The target is a homing endonuclease LAGLIDADG domain-containing protein from Mycobacteriaceae.

Target sequence: MKEATEDFVRGLIHSDGCRVVANDRGVKSIRYHFTNHSEDILNLFTAALDWLGIPWTRSTKYVVSIYRKAATARLDEFIGPKV

Starting nanobody, numbered sequentially along its chain: QVQLVESGGGSVQAGGSLRLSCAASGNVRSILMVGWFRQAPGKEREGVAALMISIGQTYYADSVKGRFTVSLDNAKNTVYLQMNSLKPEDTALYYCAAYEWLKGSTYQRNGRFKYWGQGTQVTVSA

Folding the sequences together gives this model.
């Protein structure tokens, strides 16, 4: 059930993540960042992304980032507004 | 340094059940997640079900939702895939695979399922 993996990722992003609209010389792009100081939690997050087939990179020691247009569009399908 | 051996494949009629086993040996503590995948002739391999061992979280493809259940027997280092209400479209070669905890400088971008079993055939006749 992809919905359970999506629910898991959504919960983590709503807890410790953010969605950012970047503006690079008039070109807008979407980025997601997930920040956590626990390597184990980062691993669980990235393992779930790998199961969903969503590309990610480590932008810092504590941050996982999703930049690719198709990847952020995929996240937009299920993340929803953070309340 | 992880070895996986599948068993339990076979032929059944539609509506039947099978249980696949994935026995793990070697450095089993390194495994974060076990996944079940399948590949039918002429089709791309697809993920079917997965289990994150440390937290017990399970995931399923929509096509098997409510019909398949993944479980773990820690004492035997074995992951099971219980397949109920089987359909002809479930016919495929089924693989289990292990995804390891990623560490340190090698943890820069997407991981992968590094260890794979040999596969076990499941055939569902109408």
């Amino acid at each position: 059930m992809k919905e359970a993996t999506e629910d898991f990722v959504r919960g983590l992003i709503h807890s410790d993540g953010c969605r950012v609209v970047a503006n690079d010389r008039g070109v807008k792009s979407i980025r997601y960042h997930f920040t956590n100081h626990s390597e184990d939690i980062l691993n669980l997050f990235t393992a779930a992304l790998d199961w969903l087939g969503i590309p990610w990179t480590r932008s810092t020691k504590y941050v996982v980032s999703i930049y690719r247009k198709a990847a952020t569009a995929r996240l937009d399908e299920f993340i929803g507004p953070k309340v | 340094q992880v070895q996986l051996v599948e068993s339990g494949g076979g032929s059944v009629q539609a509506g039947g059940s099978l249980r696949l086993s994935c026995a793990a040996s070697g450095n089993v503590r390194s495994i974060l997640m076990v996944g079940w995948f399948r590949q039918a002739p002429g089709k791309e391999r697809e993920g079917v079900a997965a289990l994150m061992i440390s937290i017990g979280q399970t995931y399923y493809a929509d096509s098997v939702k409510g019909r398949f259940t993944v479980s773990l027997d820690n004492a035997k280092n074995t992951v099971y895939l219980q397949m109920n209400s089987l359909k002809p479209e479930d016919t495929a070669l089924y693989y289990c695979a292990a995804y390891e905890w990623l560490k340190g400088s090698t943890y820069q971008r997407n991981g992968r399922f590094k260890y794979w079993g040999q596969g076990t055939q499941v055939t569902v006749s109408a």

All structures and binding outcomes here are computer predictions, not laboratory measurements.

## Candidate 1: L32->I+M52->I+Q108->Y

In the starting nanobody, L32 in CDR1 rests against N43, L44 and A47 on a target helix. M52 in CDR2 meets the target's F8, L44, A47 and A48, while Q108 in CDR3 forms a backbone-to-backbone hydrogen bond with the target's R58.

The triple mutant scores far below the start, which remains the current lead. It cannot be placed reliably on the target, so there are no contacts to show which mutation does the damage.

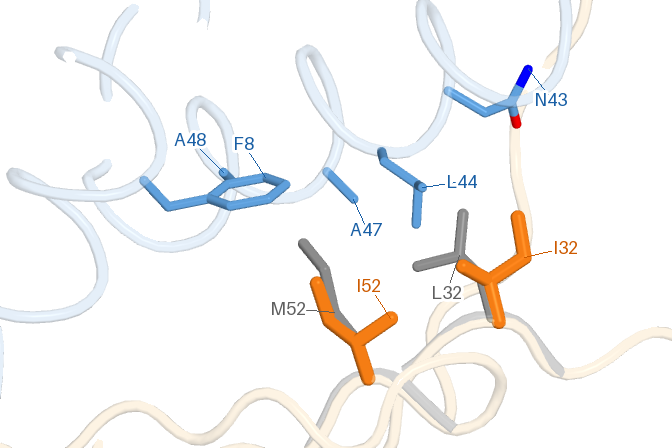
M52->I and L32->I near target F8, N43, L44, A47 and A48, with the designs superimposed, old side chains gray, new ones orange and target residues blue. Only one of the repeated predictions is pictured each time, with dashes for its possible hydrogen bonds; the description keeps to bonds found in a majority of the models.

## Candidate 2: L32->F

An aromatic ring replaces the leucine that lies against the target's N43, L44 and A47.

This is a much poorer predicted binder, with no dependable binding geometry. Phenylalanine is still hydrophobic, but it may be too large and rigid for the space beside the helix.

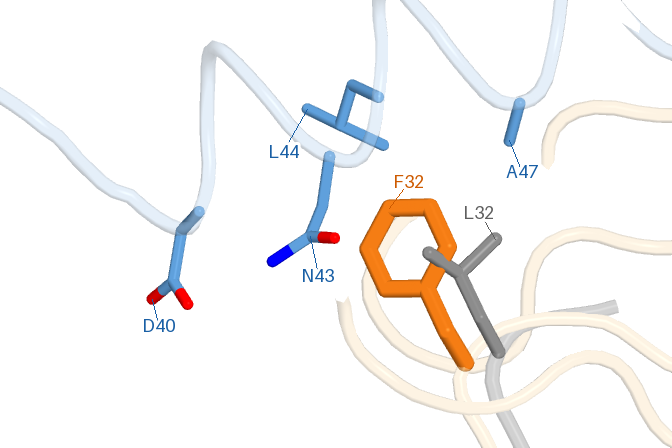
L32->F beside target D40, N43, L44 and A47.

## Candidate 3: L32->D

The same leucine becomes aspartate, bringing a negative charge to its spot by the target's N43, L44 and A47.

The mutation is expected to reduce affinity sharply, and the nanobody's position becomes uncertain. A likely reason is that burying a carboxylate strips away its water, a cost that nonpolar neighbours cannot repay.

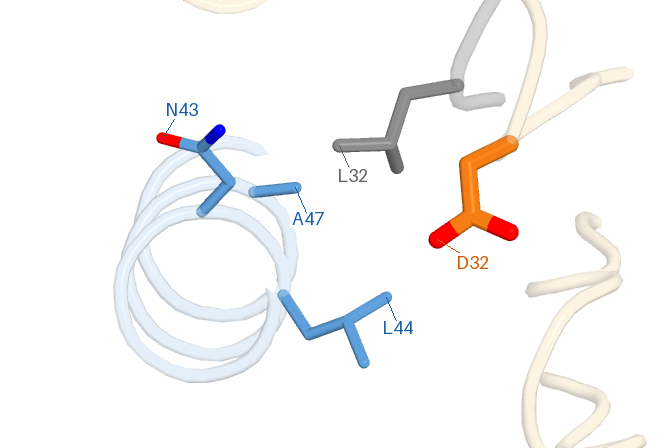
L32->D with target N43, L44 and A47.

## Candidate 4: L32->I

Now tested alone, isoleucine offers the target's N43, L44 and A47 the same atoms as leucine, branched closer to the backbone.

It scores far below the current lead and yields no trustworthy complex. This mutation alone could account for candidate 1, though that does not clear the other two. With F, D and I all faring badly, the site seems to need leucine's shape as well as its hydrophobicity.

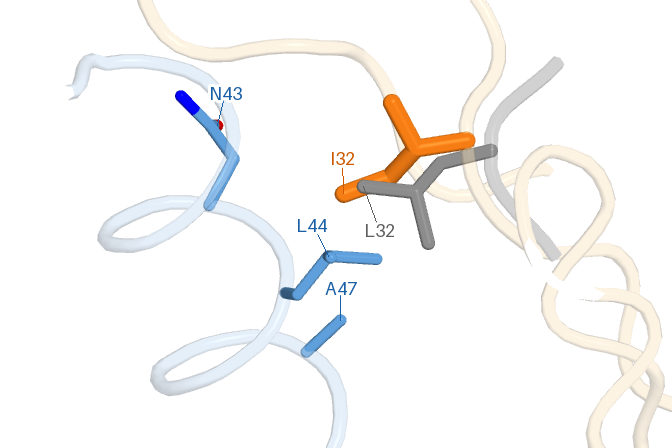
L32->I against target N43, L44 and A47.

## Candidate 5: L102->S

L102 in CDR3 hydrogen-bonds to the target's N43 through its backbone and leans on the target's W56. Serine is smaller and polar.

Predicted binding is essentially unchanged, and the mutation is not kept. The backbone bond survives while the W56 contact goes. The nanobody's N110 also loses its hydrogen bonds to target D50 and I54 and its packing against W56. The leucine side chain looks dispensable, though the contacts do not explain why the other losses cost so little.

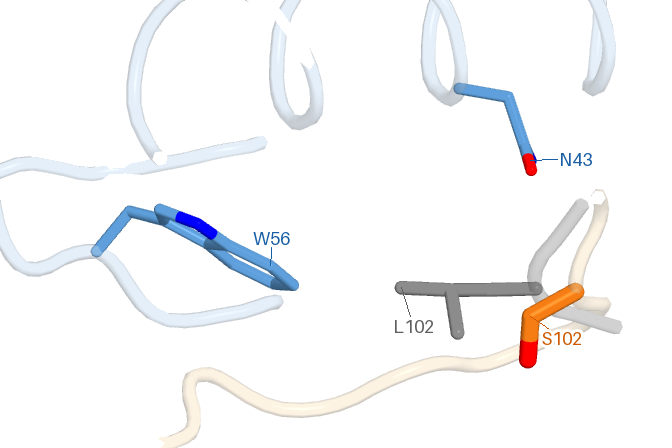
L102->S near target N43 and W56.

## Candidate 6: Y107->G

Y107 in CDR3 only grazes R58, on a strand of the target. Glycine removes the side chain altogether.

The result is a better predicted binder and becomes the current lead. G107 makes a backbone-to-backbone hydrogen bond with R58, although the nanobody's K65 leaves target M1 and its G104 stops bonding to target E39. Shedding a bulky, little-used ring may let the loop settle against the strand.

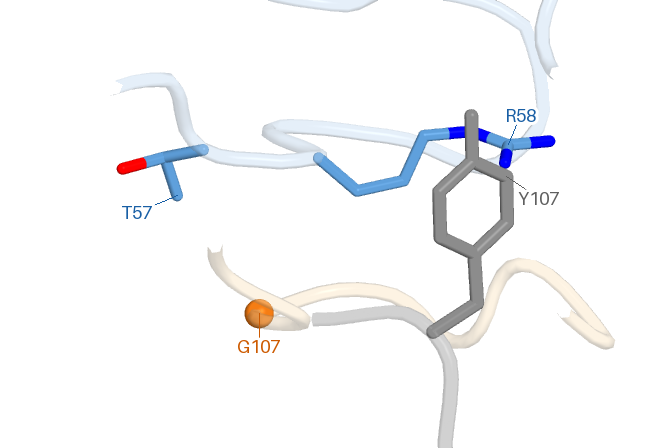
Y107->G by target T57 and R58, with the designs superimposed.

## Candidate 7: Y99->M+W101->Y+Q108->L

All three positions are in CDR3. Y99 touches the target's A47 and D50 and hydrogen-bonds to D50. W101 covers target D40, N43 and L44, and Q108 meets target W56 while bonding to the backbone of R58.

Together, the mutations are expected to reduce affinity greatly. M99 keeps its packing but lacks the hydrogen bond, Y101 trades L44 for hydrogen bonds to target E39 and D40, and L108 simply rests against R58. The nanobody's L32, M52 and Y59 lose touch with target L44, F8 and A4, respectively. New contacts, including a salt bridge from nanobody R112 to D50, apparently cannot compensate, but no single mutation can be blamed.

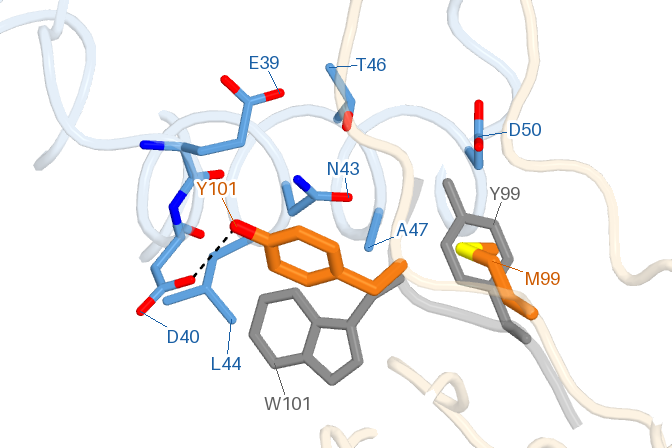
W101->Y and Y99->M along target E39, D40, N43, L44, A47 and D50.

## Candidate 8: Y99->A+K103->T+G111->V

Y99 sits against the target's A47 and D50, and both it and the backbone of G111 hydrogen-bond to D50. K103, also in CDR3, just brushes target E39.

This candidate falls far below the current lead, with no reliable placement on the target. Removing the tyrosine ring and replacing a flexible glycine could both disturb the bonds around D50, although their effects cannot be separated from that of K103->T.

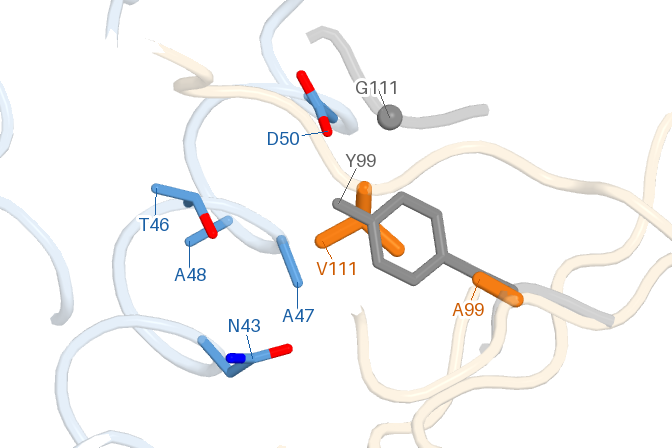
Y99->A and G111->V near target N43, T46, A47, A48 and D50, with the designs overlaid.

## Candidate 9: A50->I+Y59->W+S105->R

In CDR2, A50 touches the target's W51, and Y59 lies against target A4, T5 and W51. S105 in CDR3 makes only marginal contact with target R58.

Predicted binding is far poorer, and no convincing complex emerges. All three side chains grow, two of them beside W51, so crowding there is plausible but unproven.

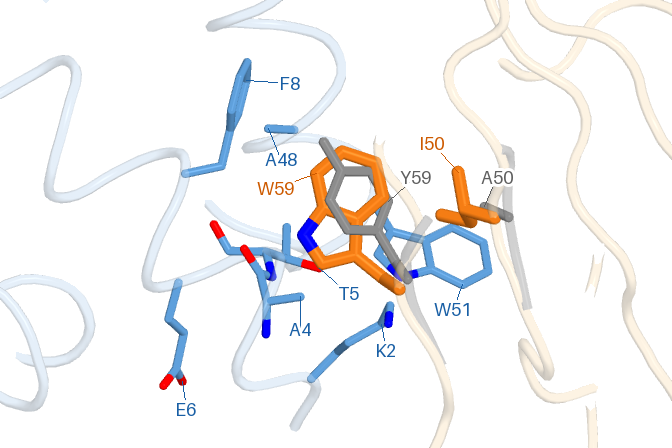
Y59->W and A50->I among target A4, T5, F8, A48 and W51, with the designs superimposed.

## Candidate 10: A50->V+T106->W+N110->W

A50 borders the target's W51, while T106 in CDR3 skims target R58 through K61. N110 hydrogen-bonds to target D50 and the backbone of I54 and W56, and nestles against P55 and W56.

A large drop in affinity is expected, and the binding geometry is unresolved. Tryptophan is unlikely to reproduce the bonds of N110's compact amide, but added bulk at the other two positions may matter too.

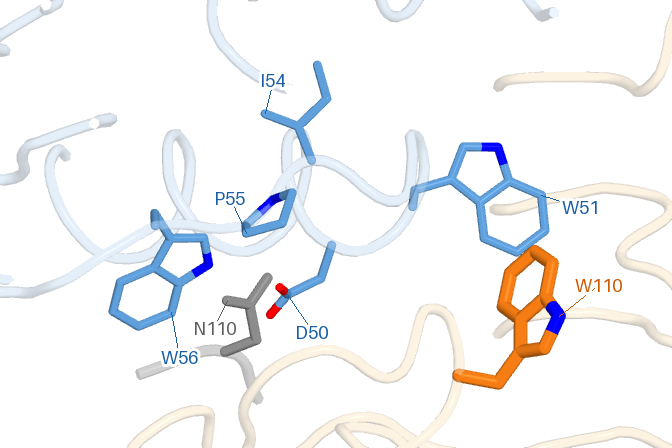
N110->W by target D50, W51, I54, P55 and W56, with the designs overlaid.

## Candidate 11: N110->G

Here N110 changes alone, giving up the side chain that reaches the target's D50, I54, P55 and W56.

The candidate scores below the current lead. G110 holds only a backbone-to-backbone hydrogen bond with W56. Nanobody G104 regains its bond to target E39, and R109 meets target T57 while escaping the like charge of target R68. That these gains fall short suggests the asparagine's hydrogen bonds help anchor CDR3.

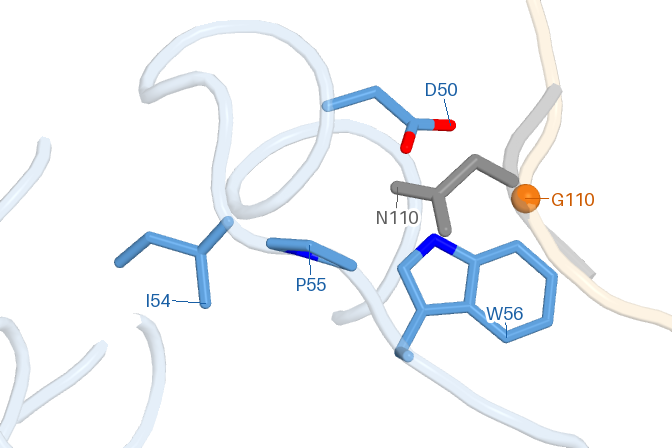
N110->G with target D50, I54, P55 and W56.

## Candidate 12: M52->W

M52 occupies a hydrophobic patch formed by the target's F8, L44, A47 and A48. Tryptophan swaps its flexible chain for a broad double ring.

The mutant is a far poorer predicted binder. W52 reaches the same residues, but nanobody L32 and W101 both lose L44, and K65 loses the salt bridge it makes to target E3 in the current lead. The ring probably props the surfaces apart, keeping its own contacts at its neighbours' expense.

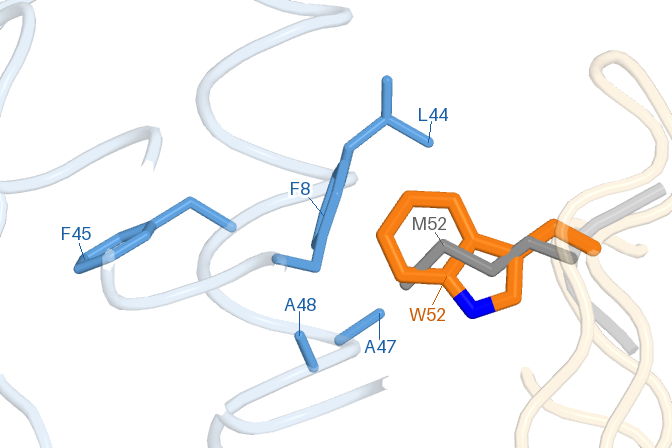
M52->W amid target F8, L44, F45, A47 and A48.

## Candidate 13: W101->I

W101 spreads across D40, N43 and L44 on the target helix. Isoleucine is also hydrophobic, but smaller.

This mutation is expected to reduce affinity. I101 retains only a faint contact with N43, while nanobody L32 loses target L44 and M52 loses target F8 and A48. The large ring seems to support the packing around it.

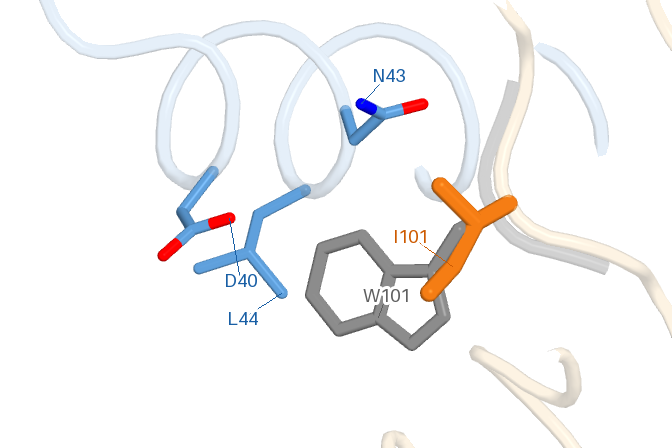
W101->I next to target D40, N43 and L44.

## Candidate 14: W101->K

Lysine puts a flexible, positively charged chain where tryptophan meets the target's D40, N43 and L44.

It scores below the current lead. K101 forms no salt bridge with D40 and hardly reaches N43. Nanobody M52 again loses target F8 and A48, and K65 parts from target E3. A complementary charge appears to be no substitute for a broad, flat surface.

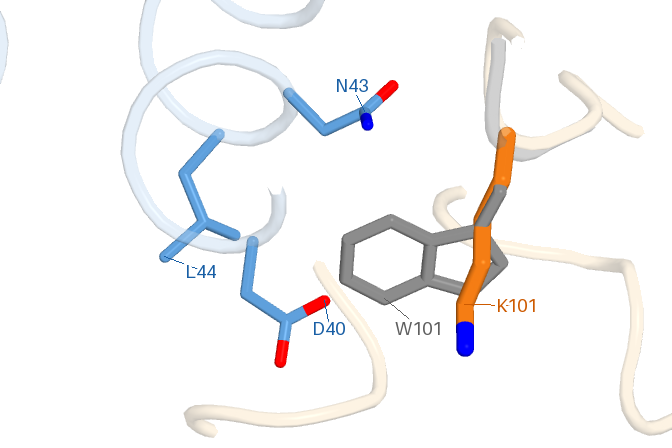
W101->K with target D40, N43 and L44.

## Candidate 15: W101->D

Short, acidic aspartate now takes the place of the ring over the target's D40, N43 and L44.

Predicted affinity falls steeply, and the nanobody can no longer be positioned with confidence. Beyond the lost packing, repulsion from the target's E39 and D40 may explain why aspartate fares worse than isoleucine or lysine.

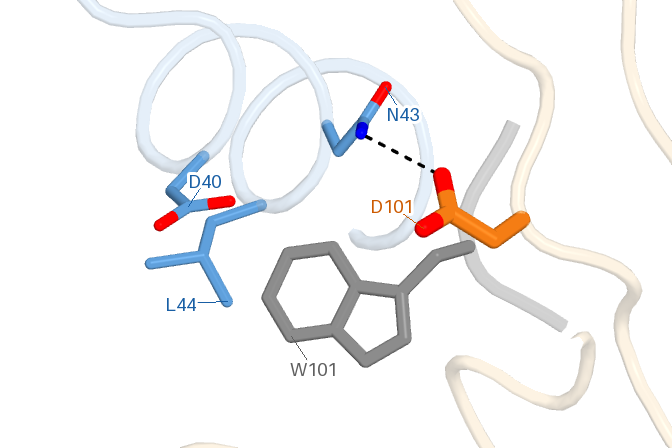
W101->D beside target D40, N43 and L44.

## Candidate 16: T58->S+Y59->D+G107->A

In CDR2, T58 lightly touches the target's A4, and Y59 rests on target A4, T5 and W51. G107 in CDR3 bonds to the backbone of target R58.

The combination is expected to enhance affinity, and it becomes the current lead. D59 sits against target K2, A4 and T5, hydrogen-bonding to the backbone of E3, A4 and T5 and to the side chains of T5 and W51. S58 stays peripheral, and A107 gives up the R58 bond. Nanobody M33 and Q57 gain contacts with target W51 and A4, respectively, while M52 loses target F8, A47 and A48.

Backbone NH groups are exposed at the start of a helix, and a carboxylate suits them well. D59 capping the target helix that begins at E3 is therefore an attractive explanation, but no candidate tests that mutation alone.

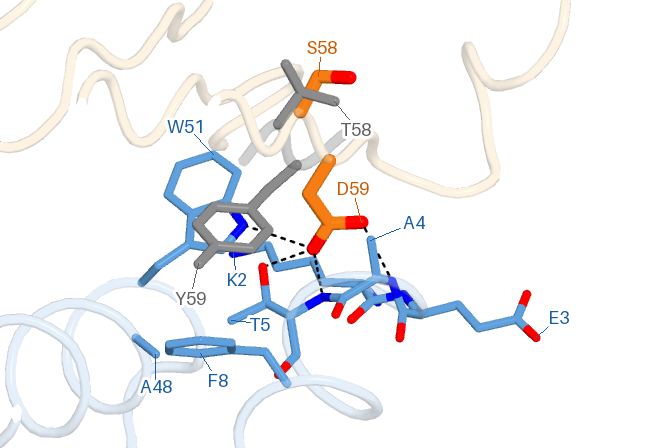
Y59->D and T58->S near target K2, E3, A4, T5 and W51.

## Candidate 17: W101->F

W101 still covers the target's D40, N43 and L44. Phenylalanine offers a smaller aromatic face.

The candidate is a poorer predicted binder, so tryptophan stays. F101 touches target E39, D40 and N43 but misses L44. Nanobody M52 recovers target A47 and A48, while L32 loses target A47 and Q57 loses target F8. Aromatic character alone seems insufficient without tryptophan's reach.

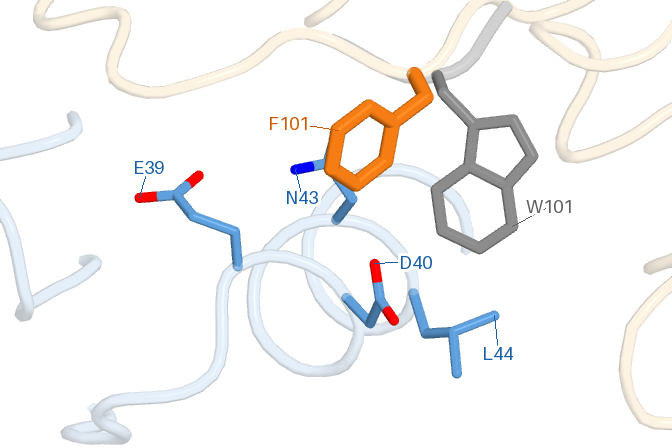
W101->F against target E39, D40, N43 and L44.

## What the predictions favor

The best design is candidate 16, a far better predicted binder than the start, with a confidently modelled interface. It carries T58->S+Y59->D+Y107->A, the last reached by way of glycine.

Final sequence: QVQLVESGGGSVQAGGSLRLSCAASGNVRSILMVGWFRQAPGKEREGVAALMISIGQSDYADSVKGRFTVSLDNAKNTVYLQMNSLKPEDTALYYCAAYEWLKGSTAQRNGRFKYWGQGTQVTVSA

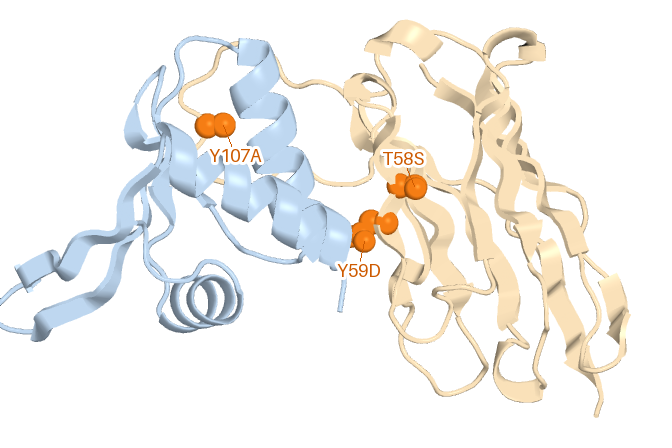
The whole final complex, with the target pale blue, the nanobody pale orange and side chains that differ from the start as orange spheres.

The predictions favor closely fitted hydrophobic side chains over the target's N43, L44 and A47. That means leucine at nanobody position 32 and tryptophan at 101, where no tested replacement is seen to reach L44. Methionine suits position 52 much better than tryptophan does. Nearby, the nanobody's M33, F37, A50 and F113 surround the target's W51.

Around this core, they favor well-placed hydrogen bonds. Nanobody Y99, N110 and the backbone of G111 converge on the target's D50, and N110 also holds the backbone of target I54 and W56. Aspartate at nanobody position 59 fits the start of the target's first helix, though its support comes from a combined mutation. A small residue suits position 107, and position 102 tolerates serine, which keeps its backbone bond.

The changes to avoid are a different shape or a negative charge at nanobody position 32, a bulky ring at 52, a smaller or especially an acidic residue at 101, and removal of the side chain at 110. Enlarging A50 or replacing Y99 also looks risky, although both were tried only alongside other mutations.